# Mutating a helical minibinder against a MADF domain-containing protein

A tryptophan stood out on the surface of the target, a MADF domain-containing protein from Neoptera. It sat where a helix gave way to a polar loop, with hydrophobic and charged residues making up the neighbouring surface. The binder was a 68-residue miniprotein that approached this site with two helices. All structures and binding effects described here came from computed predictions, and none was measured.

Target sequence: MEWPNETIAGFLTLYEGEPSLWNSKNAEHKNKNDQHDAWLRIKQNLKGGTIPLQEIKKKRDSLMGTYRKLRSKVCQSIKSGSGADEIYKPDWPFYNVMAHGWRWQFDSQDIVRCAKQTESN

Starting binder sequence: SELEELRKELYDIMFEIVFILYLINRILRAGPGSSAAKARLKELYSIKESAVNDYNEVEARYNEVAAQ

The predicted pose of the binder on its target:
């Protein structure tokens, strides 16, 4: 299901407001009932409750799938490239927002994980 | 089904990590000059480190079960 960028942004804003779903230091993070209630609040506040919860969770999984595919392409370009200009730069809005500000940390971890994944094979 | 549950947990933790990175980037794009923004960044990096540790722990368990 394709969502407009506005709906994706609305979801991410609502998700930020529910730290039980993403903050491992939050007291409610390991409580399944609190997490379920957090998901219900997201459903009620996203597009007036018109999107089924199962679809919202599926869209979240789809965003992660797209991110993983793009990360894999970045990883392959790091192994084959000889300079920063040859590194694959995804144009997906969610990835670009993350990559621009976090090149200092995330790219370093991606490089390490790329090397380890290749060695595991 | 334990492998399915572990795989779902890995997926959930990976999304949590990606989301924390999104929050960090949003602050960096807005300009992290205020002391409040710097404090929030430090907090978010700490939460990310905790989530990465959780991911590694679950991944190790997944690999152990899968090898049985």
């Amino acid at each position: 299901m394709e969502w407009p960028n506005e709906t994706i942004a609305g979801f991410l804003t609502l998700y930020e407001g529910e730290p039980s779903l993403w903050n491992s230091k939050n007291a409610e993070h390991k409580n399944k009932n609190d997490q379920h209630d957090a998901w219900l609040r997201i459903k009620q506040n996203l597009k007036g409750g018109t999107i089924p919860l199962q679809e919202i969770k599926k869209k979240r999984d789809s965003l992660m799938g797209t991110y993983r595919k793009l990360r894999s392409k970045v990883c392959q370009s790091i192994k084959s490239g000889s300079g920063a200009d040859e590194i694959y730069k995804p144009d997906w809005p969610f990835y670009n927002v993350m990559a621009h500000g976090w090149r200092w940390q995330f790219d370093s971890q991606d490089i390490v994980r790329c090397a380890k994944q290749t060695e595991s094979n | 089904s334990e492998l399915e549950e572990l795989r779902k947990e890995l997926y959930d933790i990976m999304f949590e990590i990606v989301f924390i990175l999104y929050l960090i980037n949003r602050i960096l794009r807005a300009g992290p000059g205020s002391s409040a923004a710097k404090a929030r960044l430090k907090e978010l990096y700490s939460i990310k480190e905790s989530a990465v540790n959780d991911y590694n722990e679950v991944e190790a368990r997944y690999n152990e079960v899968a090898a049985q």

In the starting model that tryptophan, Trp22, touched Glu16, Phe19, Ile20 and Leu23 from the binder's first helix and Leu44 from its second. The first helix also lay across target Met64 and Phe94, while the second met the target loop from Asn23 to Lys25. Each trial was made from the best design so far, called the working design, and compared with it.

## Trial 1: L21P/I24D/L44F

L21P/I24D/L44F was worth a look, because it severely impaired predicted binding. Binder Leu21 had only grazed target Met98, Ile24 had no steady partner, and Leu44 had rested on target Trp22. The variant could not be placed on the target with confidence. Proline may have disrupted the first helix, although the new charge or the bulkier ring beside Trp22 could also have contributed. The mutations were dropped.

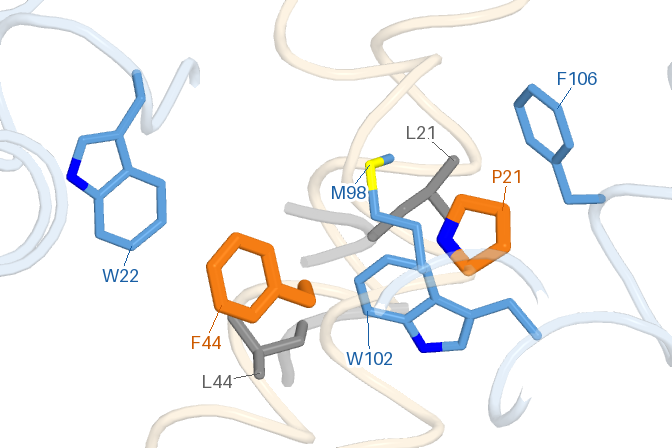
L21P and L44F are laid onto the earlier pose near target Trp22, Met98, Trp102 and Phe106, with old side chains gray, new ones orange and target residues blue. In every panel, a dashed line is a polar contact in that particular model; the text goes by what most predictions agree on, which may be fewer bonds.

## Trial 2: F15Q/S46D

F15Q/S46D greatly weakened modelled binding and was discarded. Phe15, in the binder's first helix, had packed against target Tyr15, Arg60 and Met64, and Ser46, in the second, had hydrogen-bonded to target Lys25. No reliable pose remained. Glutamine was probably a poor substitute for an aromatic ring among those side chains, but its effect could not be separated from that of the aspartate.

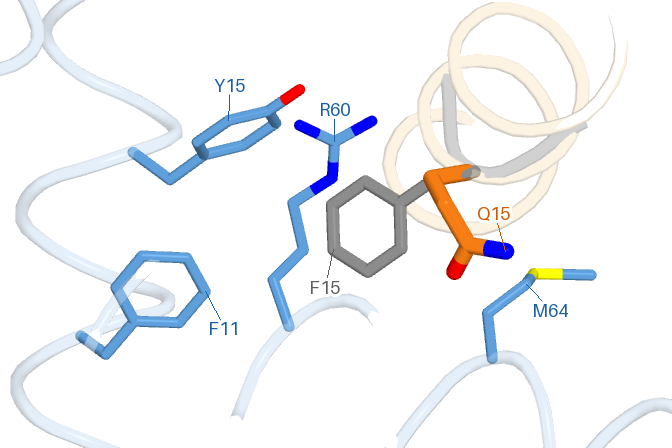
F15Q is laid onto the earlier pose among target Phe11, Tyr15, Arg60 and Met64.

## Trial 3: I20T

After I20T, the binder was predicted to bind far more loosely. Ile20 had lain against target Trp22 from the first helix, and with threonine there the complex had no convincing arrangement. Threonine keeps the branched shape but is smaller and carries a hydroxyl, which suggested that the indole needed a fuller nonpolar cover. Isoleucine stayed.

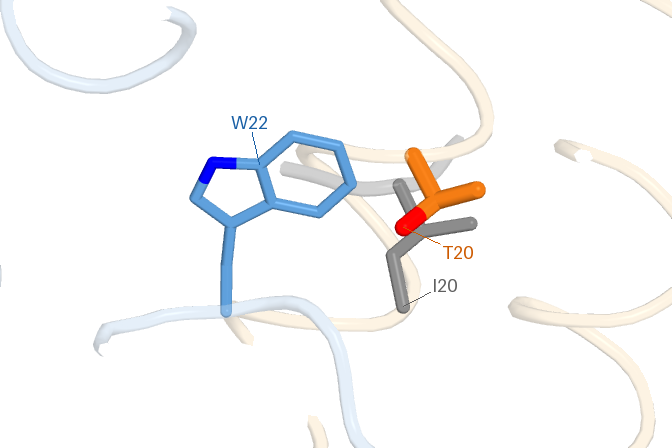
I20T is shown beside target Trp22.

## Trial 4: I20L/L23R/I47N

As for I20L/L23R/I47N, the binder ended up binding much worse in the prediction, and the starting design stood. Binder Ile20 had touched target Trp22, Leu23 had touched target Glu16 and Trp22, and Ile47 had leaned on target Asn23. The variant found no dependable placement. Arginine might in principle have paired with the glutamate, but it also brought charge into hydrophobic packing. Any of the three mutations could have been responsible.

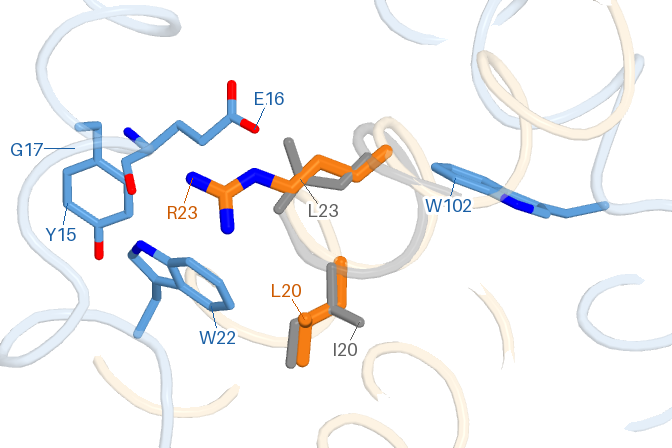
L23R and I20L are laid onto the earlier pose near target Tyr15, Glu16, Trp22 and Trp102.

## Trial 5: L28H

L28H was of interest because it hardly moved predicted binding. Leu28, late in the binder's first helix, had no lasting contact with the target, whereas histidine reached target Trp102. The added contact brought no apparent advantage, and leucine was retained.

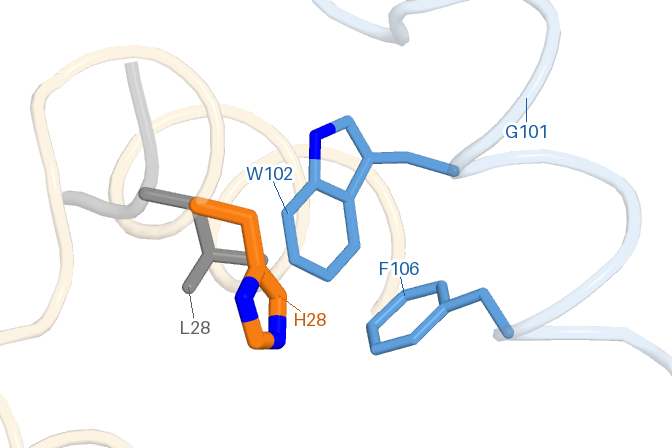
L28H is shown with target Gly101, Trp102 and Phe106.

## Trial 6: Y55F

Y55F greatly strengthened predicted binding and entered the working design. Tyr55, in the binder's second helix, had lacked a steady partner, while phenylalanine settled against target Asp110 and Cys114. The pose shifted, so that binder Phe19 gained target Phe94, and binder Tyr11, Val18 and Tyr22 lost their packing with target Asp61, Met98 and Val97, respectively. Removing the hydroxyl may have made the ring easier to bury, though the benefit could equally have come from reseating the whole binder.

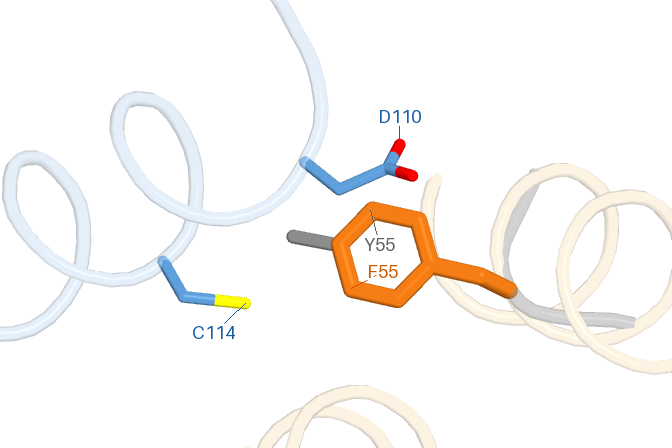
Y55F is shown near target Asp110 and Cys114, with the old binder laid onto the new pose.

## Trial 7: K8R/R26K/D54L

After K8R/R26K/D54L, the binder was expected to bind tighter, and all three mutations were carried forward. In the first helix, Lys8 had made no steady contact, but Arg8 formed a salt bridge with target Asp61, despite lying near the like charge of target Arg60. Lys26 kept the bridge that arginine had made to target Glu16. In the second helix, Asp54 had brushed target Ser24, and Leu54 brushed both Ser24 and Lys30.

Elsewhere, binder Glu9 gained a salt bridge to target Lys30, and binder Asn56 a hydrogen bond to target Arg103. The new polar pairings were a plausible source of the gain, but no single mutation could be credited.

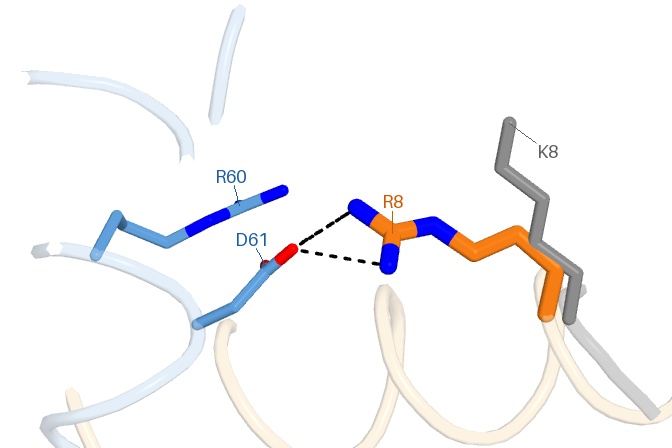
K8R is shown beside target Arg60 and Asp61.

## Trial 8: I17L/L44S

As for I17L/L44S, the binder came out with far worse computed binding, and neither mutation was kept. Binder Ile17 had rested on target Trp102 and binder Leu44 on target Trp22, and no trustworthy pose survived their replacement. Serine probably left Trp22 poorly covered, while leucine's different branching may have fitted Trp102 less well. The trial did not distinguish these possibilities.

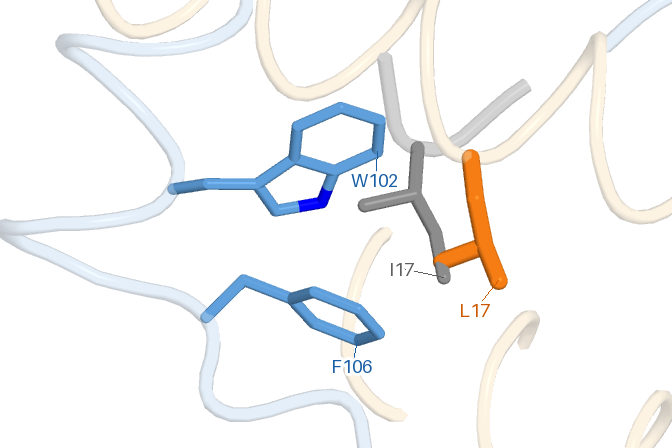
I17L is shown with target Trp102 and Phe106.

## Trial 9: L21T/L28K

L21T/L28K deserved attention because it sharply impaired predicted binding. In the working design, binder Leu21 now packed against target Met98 and Ala99, and Leu28 against Met98. Thr21 met target Gly101 instead, and Lys28 only skimmed target Trp104. As the pose shifted, binder Met14 lost target Phe106 and binder Phe15 lost target Leu63, and new packing elsewhere did not compensate. Two polar side chains seemed ill suited to the nonpolar patch around Met98, and both leucines stayed.

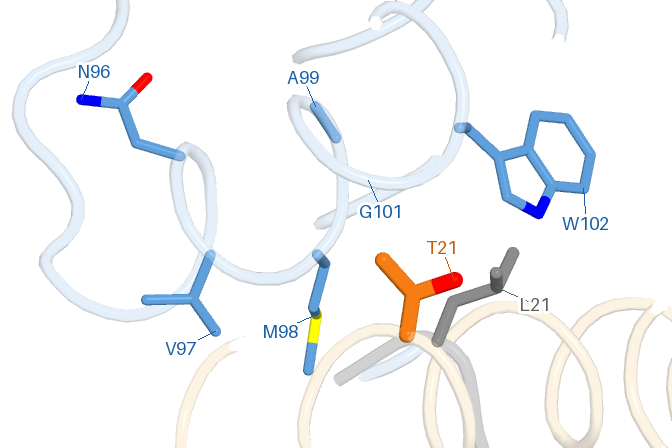
L21T is shown with target Met98, Ala99, Gly101 and their neighbours.

## Trial 10: L23N

L23N weakened modelled binding by a wide margin and was set aside. Binder Leu23 had lain across target Glu16 and Trp22, and the asparagine variant could not be docked with any certainty. Although one partner was acidic, the position apparently called for a hydrocarbon surface, which a short amide could not offer.

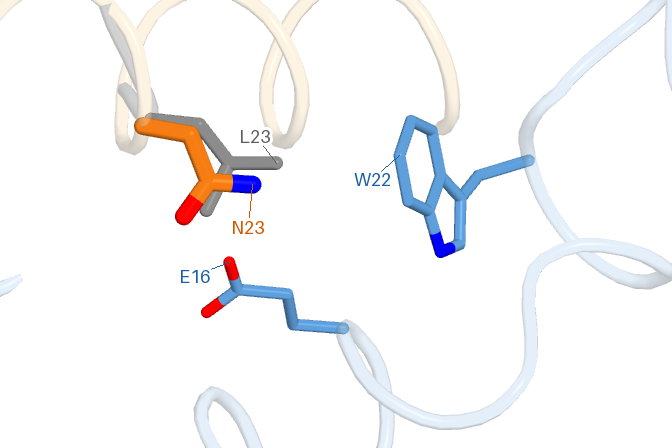
L23N is laid onto the earlier pose beside target Glu16 and Trp22.

## Trial 11: F19N

After F19N, the binder was predicted to hold the target much more loosely. From the middle of the first helix, Phe19 had reached target Leu12, Tyr15, Glu16, Trp22 and Phe94. Asparagine held on to none of them, and the binder adopted a different pose. The ring therefore looked like an anchor that set the position of the helix, and it was retained.

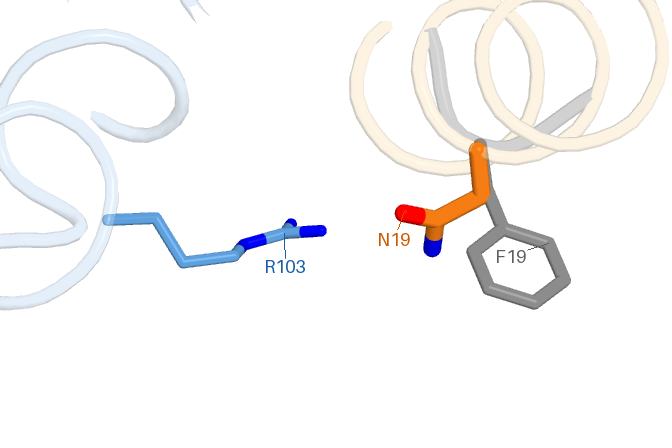
F19N is shown with target Arg103, with the old binder laid onto the new pose.

## Trial 12: S50H

As for S50H, the binder ended up with about the same predicted binding, so serine stayed in the working design. Ser50, in the second helix, had hydrogen-bonded to target Ser24 and packed against target Lys25. Histidine did both and added packing on Ser24. Binder Glu9 lost its bridge to target Lys30 and binder Val52 lost target Trp102, while binder Asp12 escaped the like charge of target Asp61. These small changes may have cancelled.

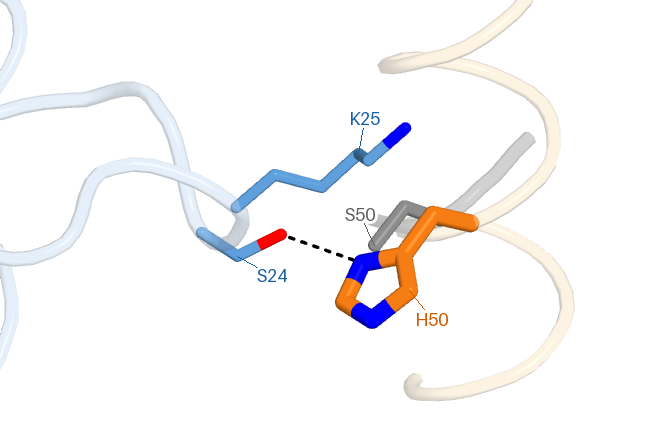
S50H is shown beside target Ser24 and Lys25.

## Trial 13: R8Y

R8Y was notable because it badly impaired computed binding. Binder Arg8 had bridged to target Asp61, whereas tyrosine found no steady partner. The pose shifted, with binder Phe15 losing target Leu63 and Phe94 as binder Tyr22 and Asn25 moved onto target Val97. Arginine, which was kept, may have helped hold the helix in register. The lost bridge was perhaps only part of the story, since lysine had served here earlier without one.

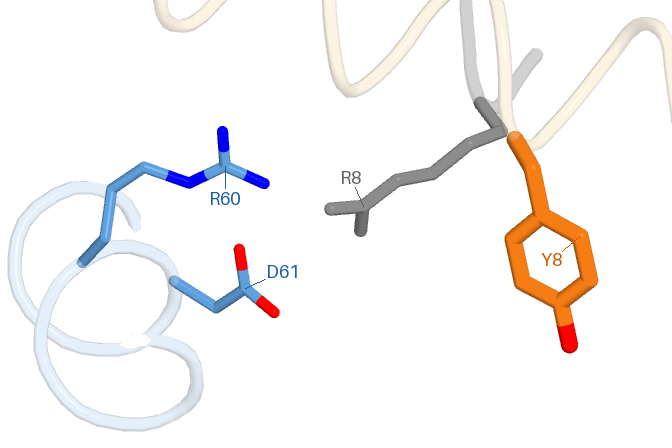
R8Y is shown beside target Arg60 and Asp61.

## Trial 14: E9M/A51I

E9M/A51I drastically weakened predicted binding and was rejected. Binder Glu9 had paired with target Lys30, and Ala51, in the second helix, had just reached target Ser24. The variant had no well-defined pose. That salt bridge had also vanished with S50H at little cost, so crowding by the larger isoleucine was a reasonable suspicion, though neither mutation was tested alone.

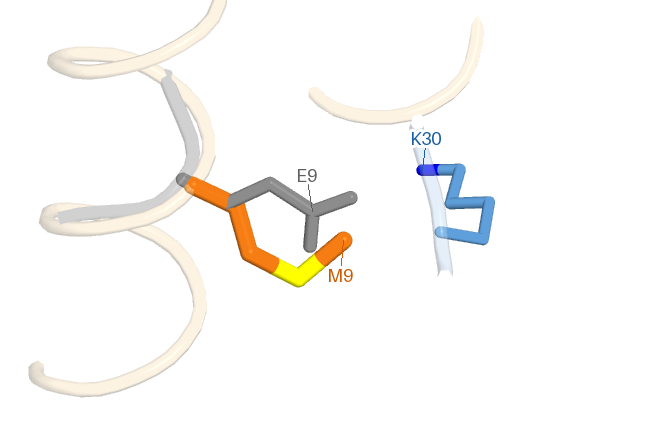
E9M is laid onto the earlier pose near target Lys30.

## Trial 15: L44Q

After L44Q, the binder was expected to bind far more weakly, and leucine remained. Leu44 had supplied the second helix's contact with target Trp22, and glutamine left the binder without a credible placement. Because glutamine is of broadly similar size, its polarity was the likelier problem, in keeping with the earlier variant containing L44S.

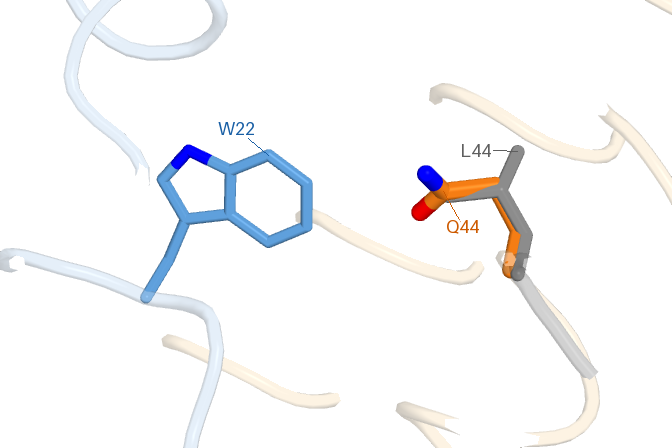
L44Q is laid onto the earlier pose beside target Trp22.

## Trial 16: Y11F/S50H

As for Y11F/S50H, the binder ended up binding better in the model, and both mutations joined the working design. Binder Tyr11 had by now only fleeting contact with target Phe106 and Asp107, whereas Phe11 packed against target Asp61 and Met64. His50 again kept the hydrogen bond to target Ser24 and lay against Ser24 and Lys25. The links from binder Glu9 to target Lys30 and from binder Asn56 to target Arg103 were lost.

Since S50H alone had been neutral on the same background, the gain pointed to Y11F, at least in the presence of histidine. Without its hydroxyl, the ring presumably sat more comfortably against the methionine.

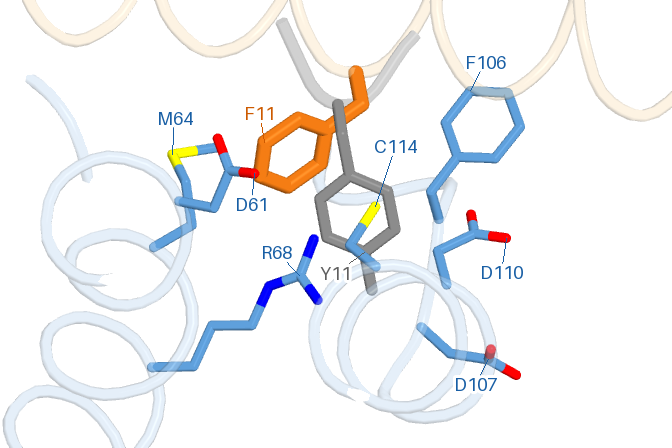
Y11F is shown among target residues including Asp61, Met64, Phe106 and Asp107.

## Trial 17: F19L

F19L merited a look, because it strongly impaired predicted binding. Binder Phe19 had spanned target Leu12, Tyr15, Glu16 and Trp22, but leucine reached only Tyr15 and Trp22. The pose shifted, taking binder Met14 off target Trp104 and binder Asn25 off target Asn96 and Met98. Together with F19N, this suggested that the site needed the ring's breadth as well as its hydrophobicity. Phenylalanine stayed.

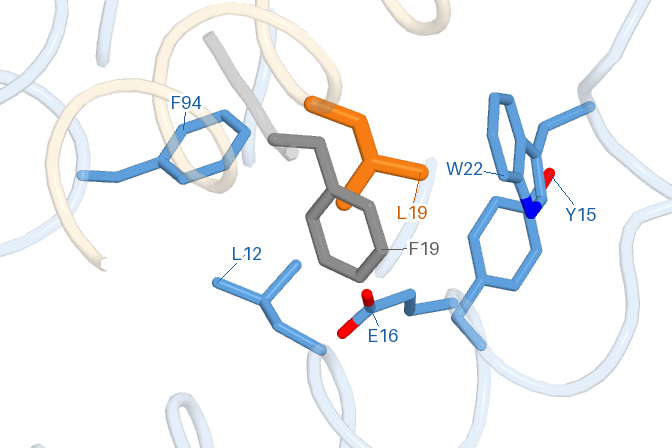
F19L is shown among target Leu12, Tyr15, Glu16, Trp22 and Phe94.

## Trial 18: Y22M

Y22M greatly weakened computed binding and was not adopted. Binder Tyr22 had rested on target Leu12 and Phe94. Methionine kept Leu12 but traded Phe94 for target Val97 and Met98. In the shifted pose, binder Met14 lost target Trp104, and binder Phe15 lost target Leu63 and Phe94. A flexible chain apparently could not brace the first helix as the rigid ring had.

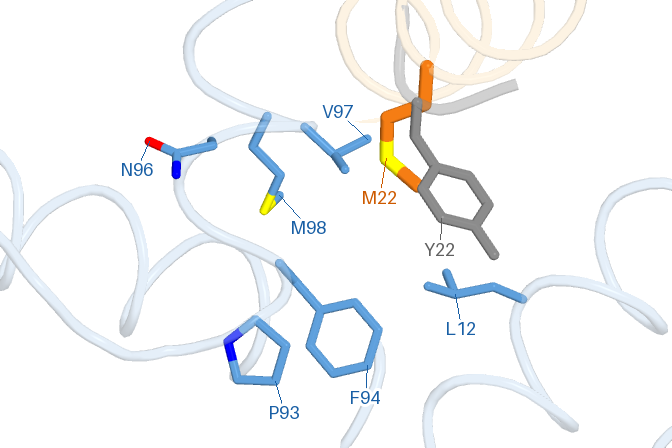
Y22M is shown among target residues including Leu12, Phe94, Val97 and Met98.

## The resulting design

The best design was the one from trial 16, carrying K8R/Y11F/R26K/S50H/D54L/Y55F. It was predicted to bind far better than the starting design, and its interface was modelled with confidence.

Final binder sequence: SELEELRRELFDIMFEIVFILYLINKILRAGPGSSAAKARLKELYSIKEHAVNLFNEVEARYNEVAAQ

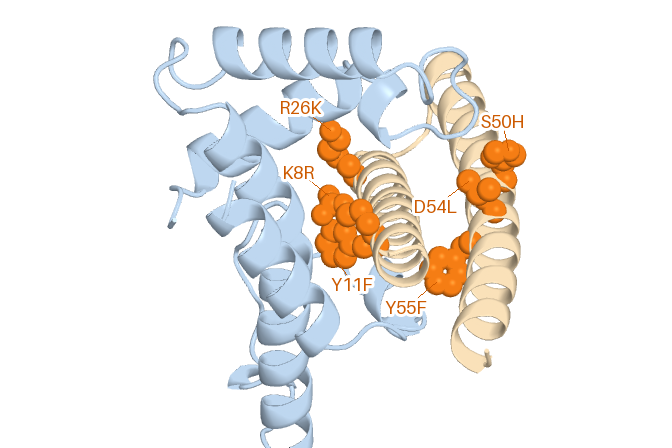
The whole final complex is shown with the target pale blue, the binder pale orange and the side chains that differ from the start as orange spheres.

## What this target wants from a binder

The predictions favored a hydrophobic collar around target Trp22, made of binder Ile20, Leu23 and Leu44, next to a full aromatic ring at Phe19. They also favored an aromatic residue at binder position 22, against target Leu12 and Phe94. Binder Phe15 on target Met64, Ile17 on target Trp102 and Leu21 on target Met98 extended this nonpolar face, although those positions were changed only in combination with others.

Phenylalanine was preferred to tyrosine at binder positions 11 and 55. In the final model Phe55 lay against target Trp102, so its value was probably not tied to the partners it first found. Around the edge, the favored design paired binder Arg8 with target Asp61, Asp12 with target Arg60, Lys26 and Arg40 with target Glu16, and Glu59 with target Arg103. Either serine or histidine at binder position 50 supplied a hydrogen bond to target Ser24.

The predictions argued against polar side chains in the collar, against nonaromatic replacements at binder positions 19 and 22, and against tyrosine in place of Arg8. Extra contacts did not by themselves improve predicted binding, and a mutation was best judged by whether the central hydrophobic face stayed seated.